# Side-chain choices in a minibinder against NifW

The surface this binder covers on NifW, a bacterial nitrogenase-stabilizing/protective protein, is a mix of helices and loops. Leucines, valines and phenylalanines lie among charged side chains, and the site extends through a proline-containing loop to the target's C-terminal end. The binder is a 90-residue miniprotein that meets it with three helices.

Target sequence: MVAEKTFTEFTKLTDAEDFLKFFNIDYDATFVNVNRLHILKQFSLLIQEVDKVFPDVSETEKLEKYQLALTEAYELFKTSSPLETKLFKVFQEPPKNIVLLDDLVKEAGV

Starting binder: SNKKDDKKEQEKKDRRFIKALLRFARRMKRKLKKKIKKNSTALLKLILQMFEDFEKKLKKAAKKNSIKGLEGMAQYMVQLGKRLERNVLN

Co-folded model of the target and the binder:
């Protein structure tokens, strides 16, 4: 019997394996044992960004984005590829002080 | 200057902004889909979803001729998209 996937159930989870099982993500148990703190730290950072960008989405939609965030957190340390490293740094880059919409449109190049 | 004309001018300005931002979001979606097809990651998929949601919100704003409430998201999404174009997508 599969437990209901709710945001309340999500908030009760603590261990890396619990999160991975909750989101139905296949994982290597030995890899998780070695890397759990790095995975959880990266997961926490990414869900903070999801919460910033998507404050108004439903809890179900939020969990879908969290699943992608955990998948990335797990894969980042598994592959250590140049692409994933560049993506992480680009995603985490601090914003510029661009406050006027006219300047943002110019920045976008359109 | 007439206050009715000022409101019309603001709506026209907002329509222009929304159209420009829609072009940007659609460009980013095309580039992201191409990149994902060649080298997929969960983070690229997450970012694509961010631009899909941004486009959806921009379409709603277009019906209202008002960018009100989307300025912060636009700032975030434009800056993210330009960083991606510079470092990953081209």
């Amino acid at each position: 019997m599969v437990a209901e996937k709710t945001f309340t159930e999500f908030t009760k989870l603590t261990d890396a394996e619990d999160f991975l099982k909750f989101f139905n993500i296949d994982y290597d148990a030995t890899f998780v044992n070695v890397n759990r703190l790095h995975i959880l730290k990266q997961f926490s950072l990414l869900i903070q960004e999801v919460d910033k960008v998507f404050p108004d989405v439903s809890e179900t939609e939020k969990l879908e984005k969290y699943q992608l965030a955990l998948t990335e957190a797990y894969e980042l340390f598994k592959t250590s590829s140049p692409l994933e490293t560049k993506l992480f740094k680009v995603f985490q880059e601090p914003p510029k002080n661009i406050v006027l919409l006219d300047d943002l449109v110019k920045e976008a190049g359109v | 200057s007439n206050k009715k004309d000022d409101k019309k001018e603001q709506e026209k300005k907002d329509r222009r902004f929304i159209k420009a931002l829609l072009r940007f979001a659609r460009r980013m979606k095309r580039k992201l889909k191409k990149k994902i097809k060649k080298n997929s990651t969960a983070l690229l998929k997450l970012i694509l979803q961010m631009f899909e949601d941004f486009e959806k919100k921009l379409k709603k704003a277009a019906k209202k001729n008002s960018i009100k409430g989307l300025e912060g998201m636009a700032q975030y999404m434009v800056q993210l998209g330009k960083r991606l174009e510079r470092n990953v997508l081209n």

Every structure and every effect on binding described here comes from computation, not experiment. Each trial edits the reference, meaning the best design so far, and is compared with it.

## The helical faces

Trial 1 makes M50V/Y76I, and the variant shows reduced predicted binding. In the reference, M50 on binder helix 2 rests against target F54, while Y76 on helix 3 hydrogen-bonds to target E49 and touches target V53. Valine has less reach than methionine, and isoleucine has no hydroxyl to offer. Either could matter, but the variant cannot be placed reliably on the target, so its contacts are unknown.

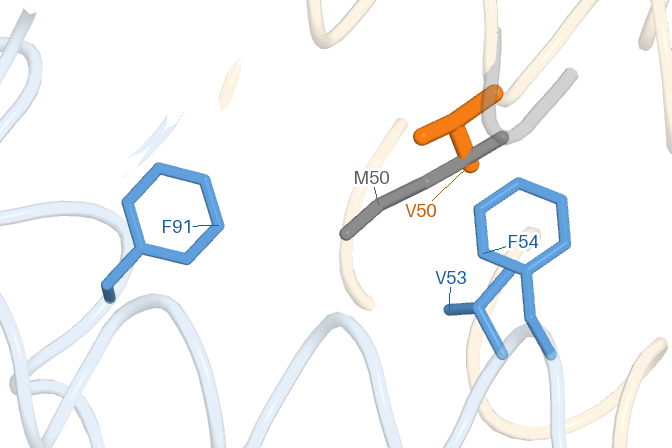
M50V near target V53, F54 and F91, with the old side chain in gray, the new one in orange and target residues in blue. Each close-up shows one of several predicted models, with close polar atoms joined by dashes; the text counts only contacts that most of the models share.

Following F24N in trial 2, the target is expected to be bound about as well as by the reference. Both side chains touch target A108 from helix 1, suggesting that this contact does not require a ring. Elsewhere, binder A20 loses target V105, while binder K57 gains a salt bridge to target D56. The edit is not kept.

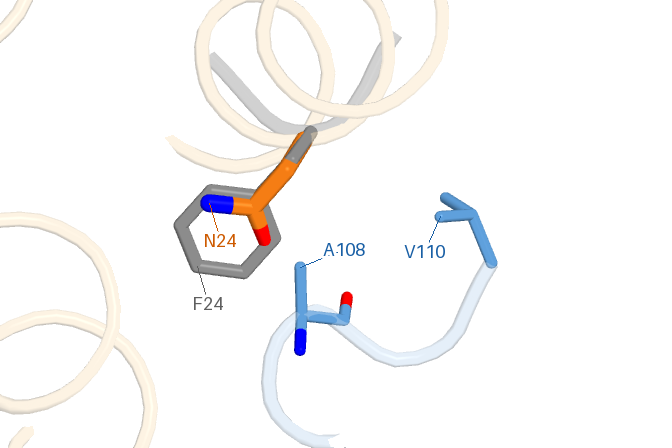
F24N beside target A108 and V110.

Carrying L46F in trial 3, the binder is predicted to be weaker than the reference. Binder L46, on helix 2, nestles among target V50, K65 and L68. A broad, rigid ring may fit that space poorly, though there is no dependable model of the variant to show a clash. Leucine stays.

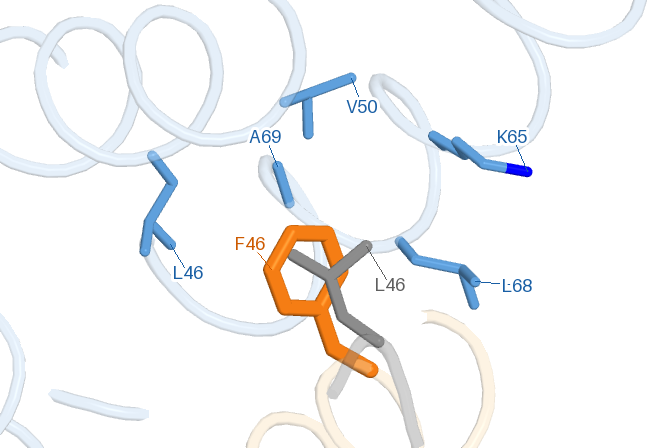
Binder L46F among target V50, K65, L68 and A69.

Trial 4 is the mutant L21D/K45M/L80Q, and its computed binding is diminished. Binder L21 on helix 1 has no stable target contact, K45 on helix 2 only grazes target L68, and L80 on helix 3 lies against target F91. Making the leucines polar could weaken the F91 contact or the binder's own fold. With the edits combined and the variant's placement uncertain, the cause remains open.

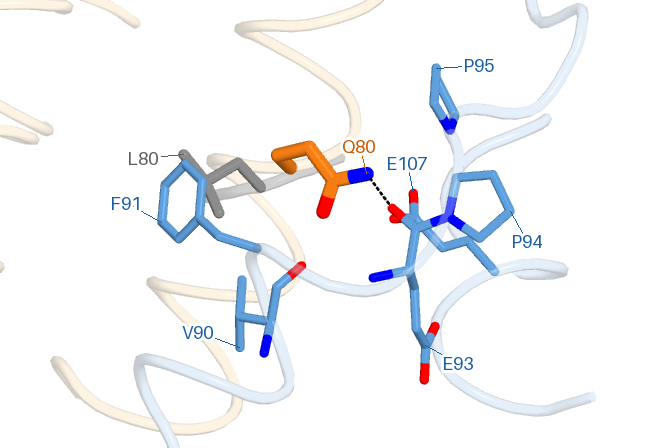
L80Q with target V90, F91 and E93.

According to the prediction, the L43I variant of trial 5 binds much like the reference. Isoleucine keeps this helix 2 position's backbone hydrogen bond to target E72 and its packing against target E72, L87 and F91, and also reaches target F88. The site seems to accept either isomer. The extra contact brings no clear advantage, and L43 is retained.

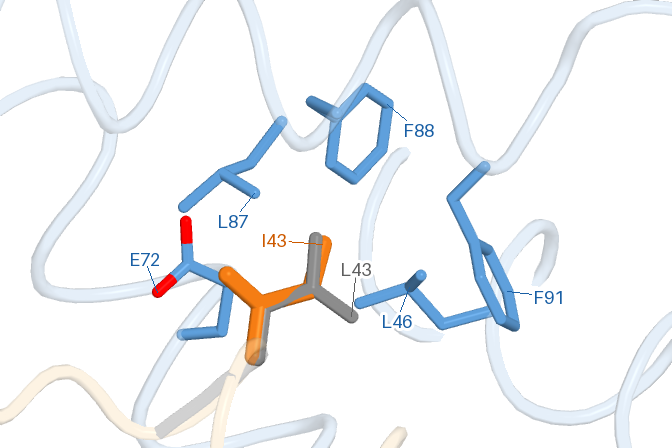
L43I with target E72, L87, F88 and F91.

Trial 6 tests M50V alone, and modelled affinity decreases. The variant has no trustworthy bound arrangement, but a short, β-branched valine plausibly fails to reach target F54 as methionine does, and it is also less at home in a helix. This edit is enough to hurt without Y76I, whose own effect remains unknown.

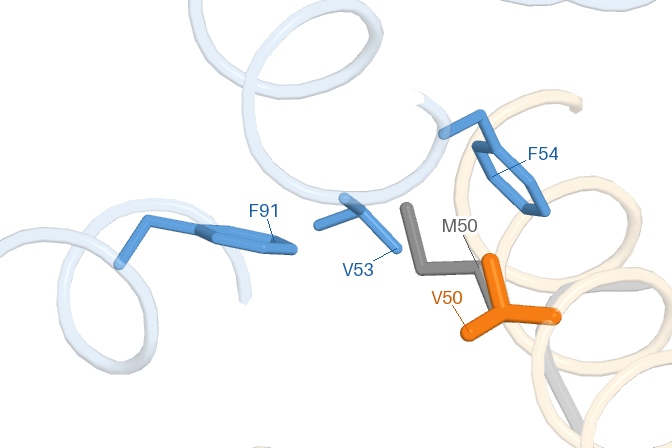
M50V facing target V53, F54 and F91.

The T41I/M50W/Q79E variant of trial 7 shows lower predicted binding. In the reference, binder loop residue T41 touches target E84, and binder M50 meets target F54. Q79 on helix 3 lies along target P95, K96 and I98, hydrogen-bonding to the K96 backbone. Tryptophan may be too bulky, and glutamate cannot donate a hydrogen bond as glutamine can. The modelled complex is too uncertain to check either idea, and no single edit can be blamed.

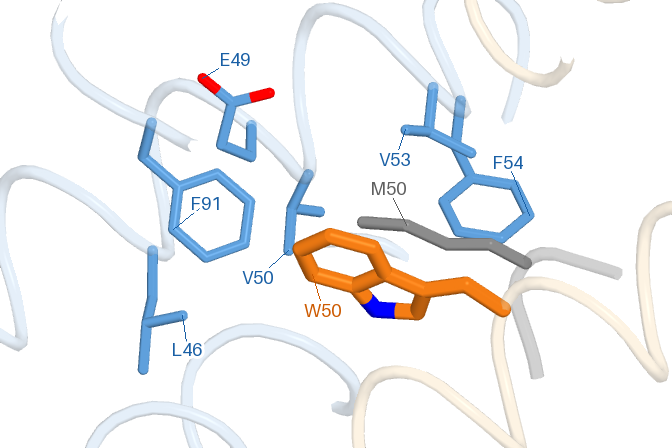
M50W amid target E49, V50, V53, F54 and F91.

## The target's C-terminal end

After A20V in trial 8, the target is predicted to be held about as well as by the reference. Alanine and valine both touch target V105 from helix 1, so the added bulk finds no new partner. Binder K13 gains a salt bridge to target D102, while binder I67 and K82 lose contact with target L101 and A108, respectively. A20 stays.

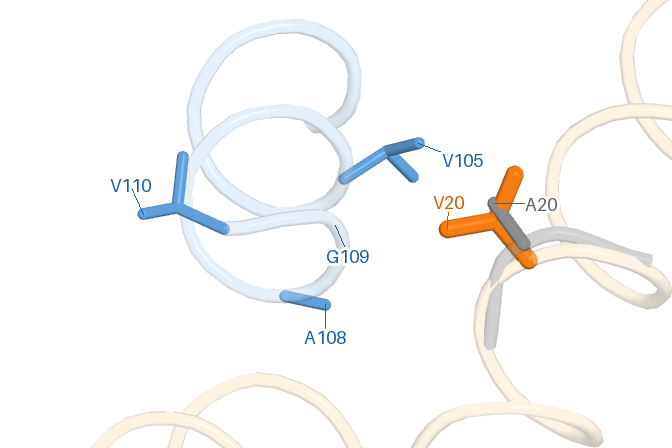
A20V near target V105, A108, G109 and V110.

With R27F/A74Q in trial 9, the binder is expected to be weaker than the reference. R27 on helix 1 donates a hydrogen bond to the backbone of target A108, while A74 on helix 3 only brushes target L104. Phenylalanine cannot make that bond, and glutamine needs more room than alanine. Either might explain the result, since no reliable structure emerges and neither edit is tested alone.

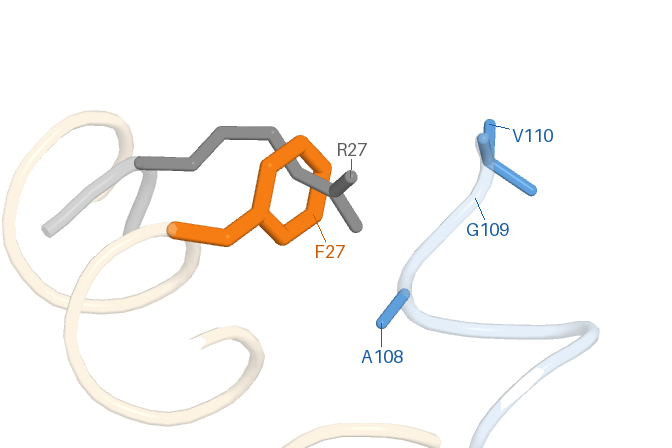
R27F beside target A108, G109 and V110.

## Around target L83 and V90

In trial 10, mutant L84I, computed binding is essentially preserved. Both side chains sit against target V90 from helix 3, consistent with a contact that needs hydrophobic surface more than an exact shape. Binder R27 adds a hydrogen bond to the backbone of target G109, and binder I67 loses target L101. The starting design is still the reference.

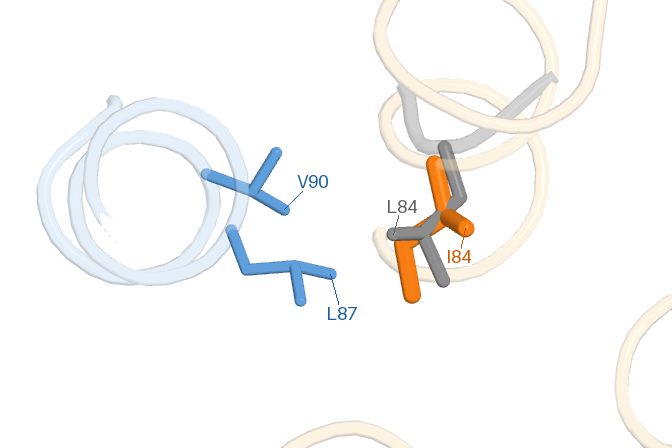
L84I next to target L87 and V90.

By the prediction, the N39R variant of trial 11 binds better than the reference. This binder loop position keeps its contact with target L83 and now hydrogen-bonds to target S81. Arginine's length probably lets it lie along the leucine while its tip reaches the serine. Distant contacts also shift: binder K56 pairs with target E61, binder D53 comes close to that same acid, and binder Q75 and Q79 let go of target I98. The N39R design becomes the reference.

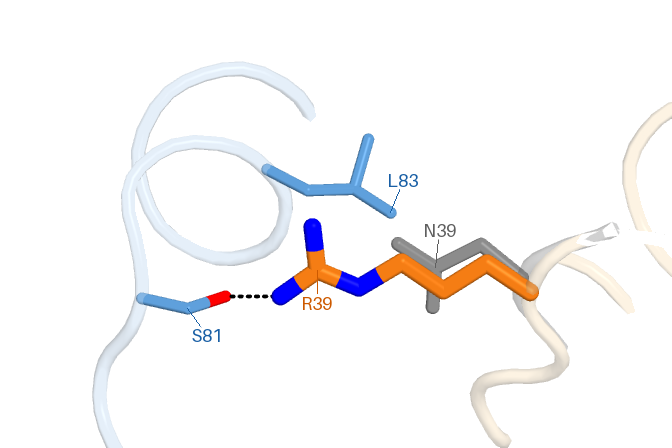
N39R with target S81 and L83.

## Helix 2 and the tip of helix 3

Trial 12 makes L46A, and modelled affinity falls sharply. In the current reference, binder L46 contacts target V50, K65, L68 and A69. The variant cannot be positioned with confidence, but alanine would presumably leave much of that pocket empty. Together with L46F, this suggests a site suited to leucine's size and shape.

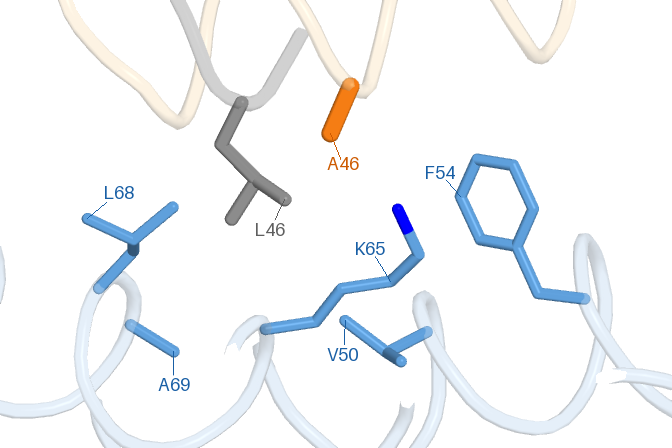
Binder L46A among target V50, K65, L68 and A69.

The K57E/V88W variant of trial 13 shows improved predicted binding. K57 on helix 2 only skims target D56 and V57, and its glutamate replacement makes no lasting target contact. At the tip of helix 3, V88 touches target L87, whereas tryptophan spreads across target L83, K86 and L87. That wider coverage could help, but the trial does not separate the edits. Both are carried forward.

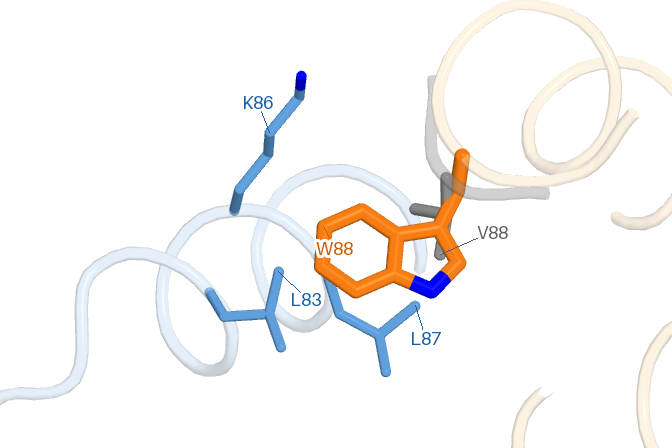
V88W alongside target L83, K86 and L87.

Following F54V in trial 14, the target is expected to be bound far worse than by the reference. Binder F54, on helix 2, makes only glancing contact with the target's own F54, so the contacts do not explain a loss this large. The ring may support the binder's helical core, although the variant yields no reliable complex to inspect. Phenylalanine stays.

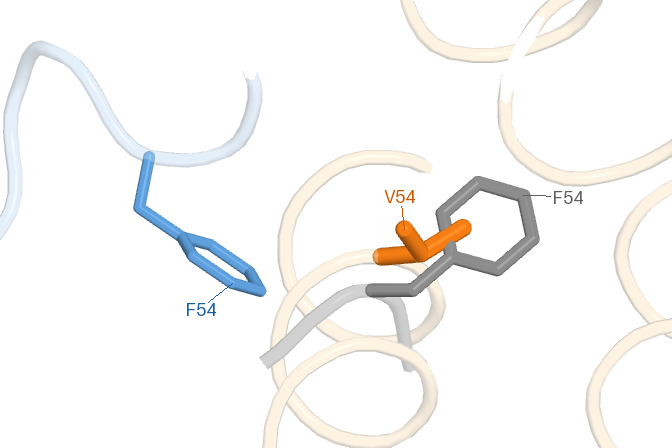
Binder F54V opposite target F54.

Carrying D53Y in trial 15, the binder is predicted to be stronger than the reference. The aspartate on helix 2 touches target F54 and forms a salt bridge with target K65, but it also sits near negatively charged target E61. Tyrosine instead lies across target V53, F54 and V57, while binder Q49 gains a hydrogen bond to target K65. Covering a hydrophobic patch and removing a repulsion apparently outweigh the lost salt bridges, including that between binder K56 and target E61. The edit joins the reference.

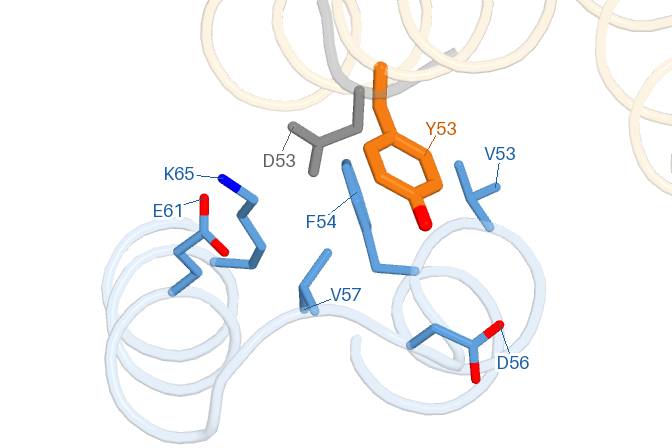
D53Y with target V53, F54, V57, E61 and K65.

Trial 16 is the mutant E57K/R83K/W88V, and its computed binding is enhanced. Restored binder K57 forms a salt bridge with target D56. Restored V88 touches target K86 and L87, where the tryptophan by now reaches only L87. On helix 3, K83 keeps arginine's hydrogen bond to the backbone of target E93 but loses the salt bridge, and it packs against target V90 instead of bonding to its backbone. No edit can be credited alone. All are kept, and the reversal of trial 13 suggests that preferences at binder positions 57 and 88 may depend on their surroundings.

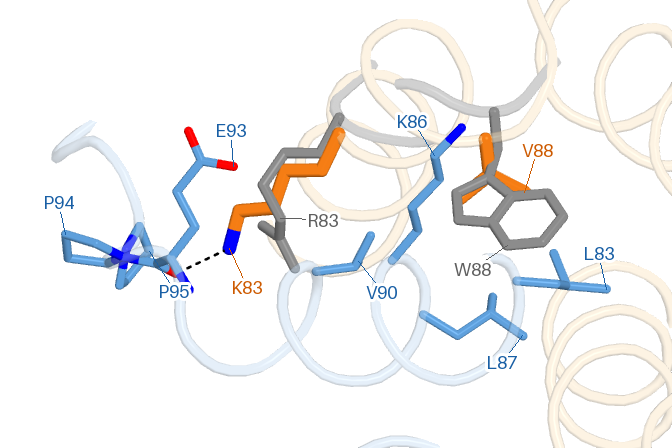
R83K and W88V with target K86, L87, V90 and E93.

## The whole interface

The best design overall comes from trial 16. It differs from the start by N39R/D53Y/R83K and is predicted to bind far better, with a confidently modelled interface.

Final binder: SNKKDDKKEQEKKDRRFIKALLRFARRMKRKLKKKIKKRSTALLKLILQMFEYFEKKLKKAAKKNSIKGLEGMAQYMVQLGKKLERNVLN

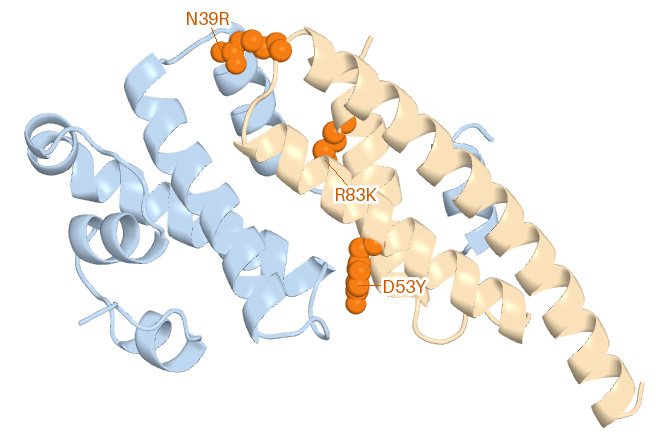
The final complex, with the target in pale blue, the binder in pale orange and side chains that differ from the start as orange spheres.

The predictions favor a closely fitted hydrophobic face on binder helix 2: leucine at 46 against target V50 and L68, methionine at 50 against target F54, and tyrosine at 53 over target V53, F54 and V57. Binder positions 43 and 84 accept leucine or isoleucine, and positions 20 and 24 tolerate the substitutions tried.

Around that face, they favor arginine at binder position 39 beside target L83, although its bond to target S81 is absent from the final model. Binder K57, K83 and V88 are supported as a set. Binder R27, Y76 and Q79 supply hydrogen bonds and L80 covers target F91, but the case for keeping them rests on combined edits.

The changes to avoid, by these predictions, are shrinking binder L46 to alanine or F54 to valine, followed by phenylalanine at 46 or valine at 50. Binder F54 is a reminder that a side chain can be worth keeping even when it hardly meets the target.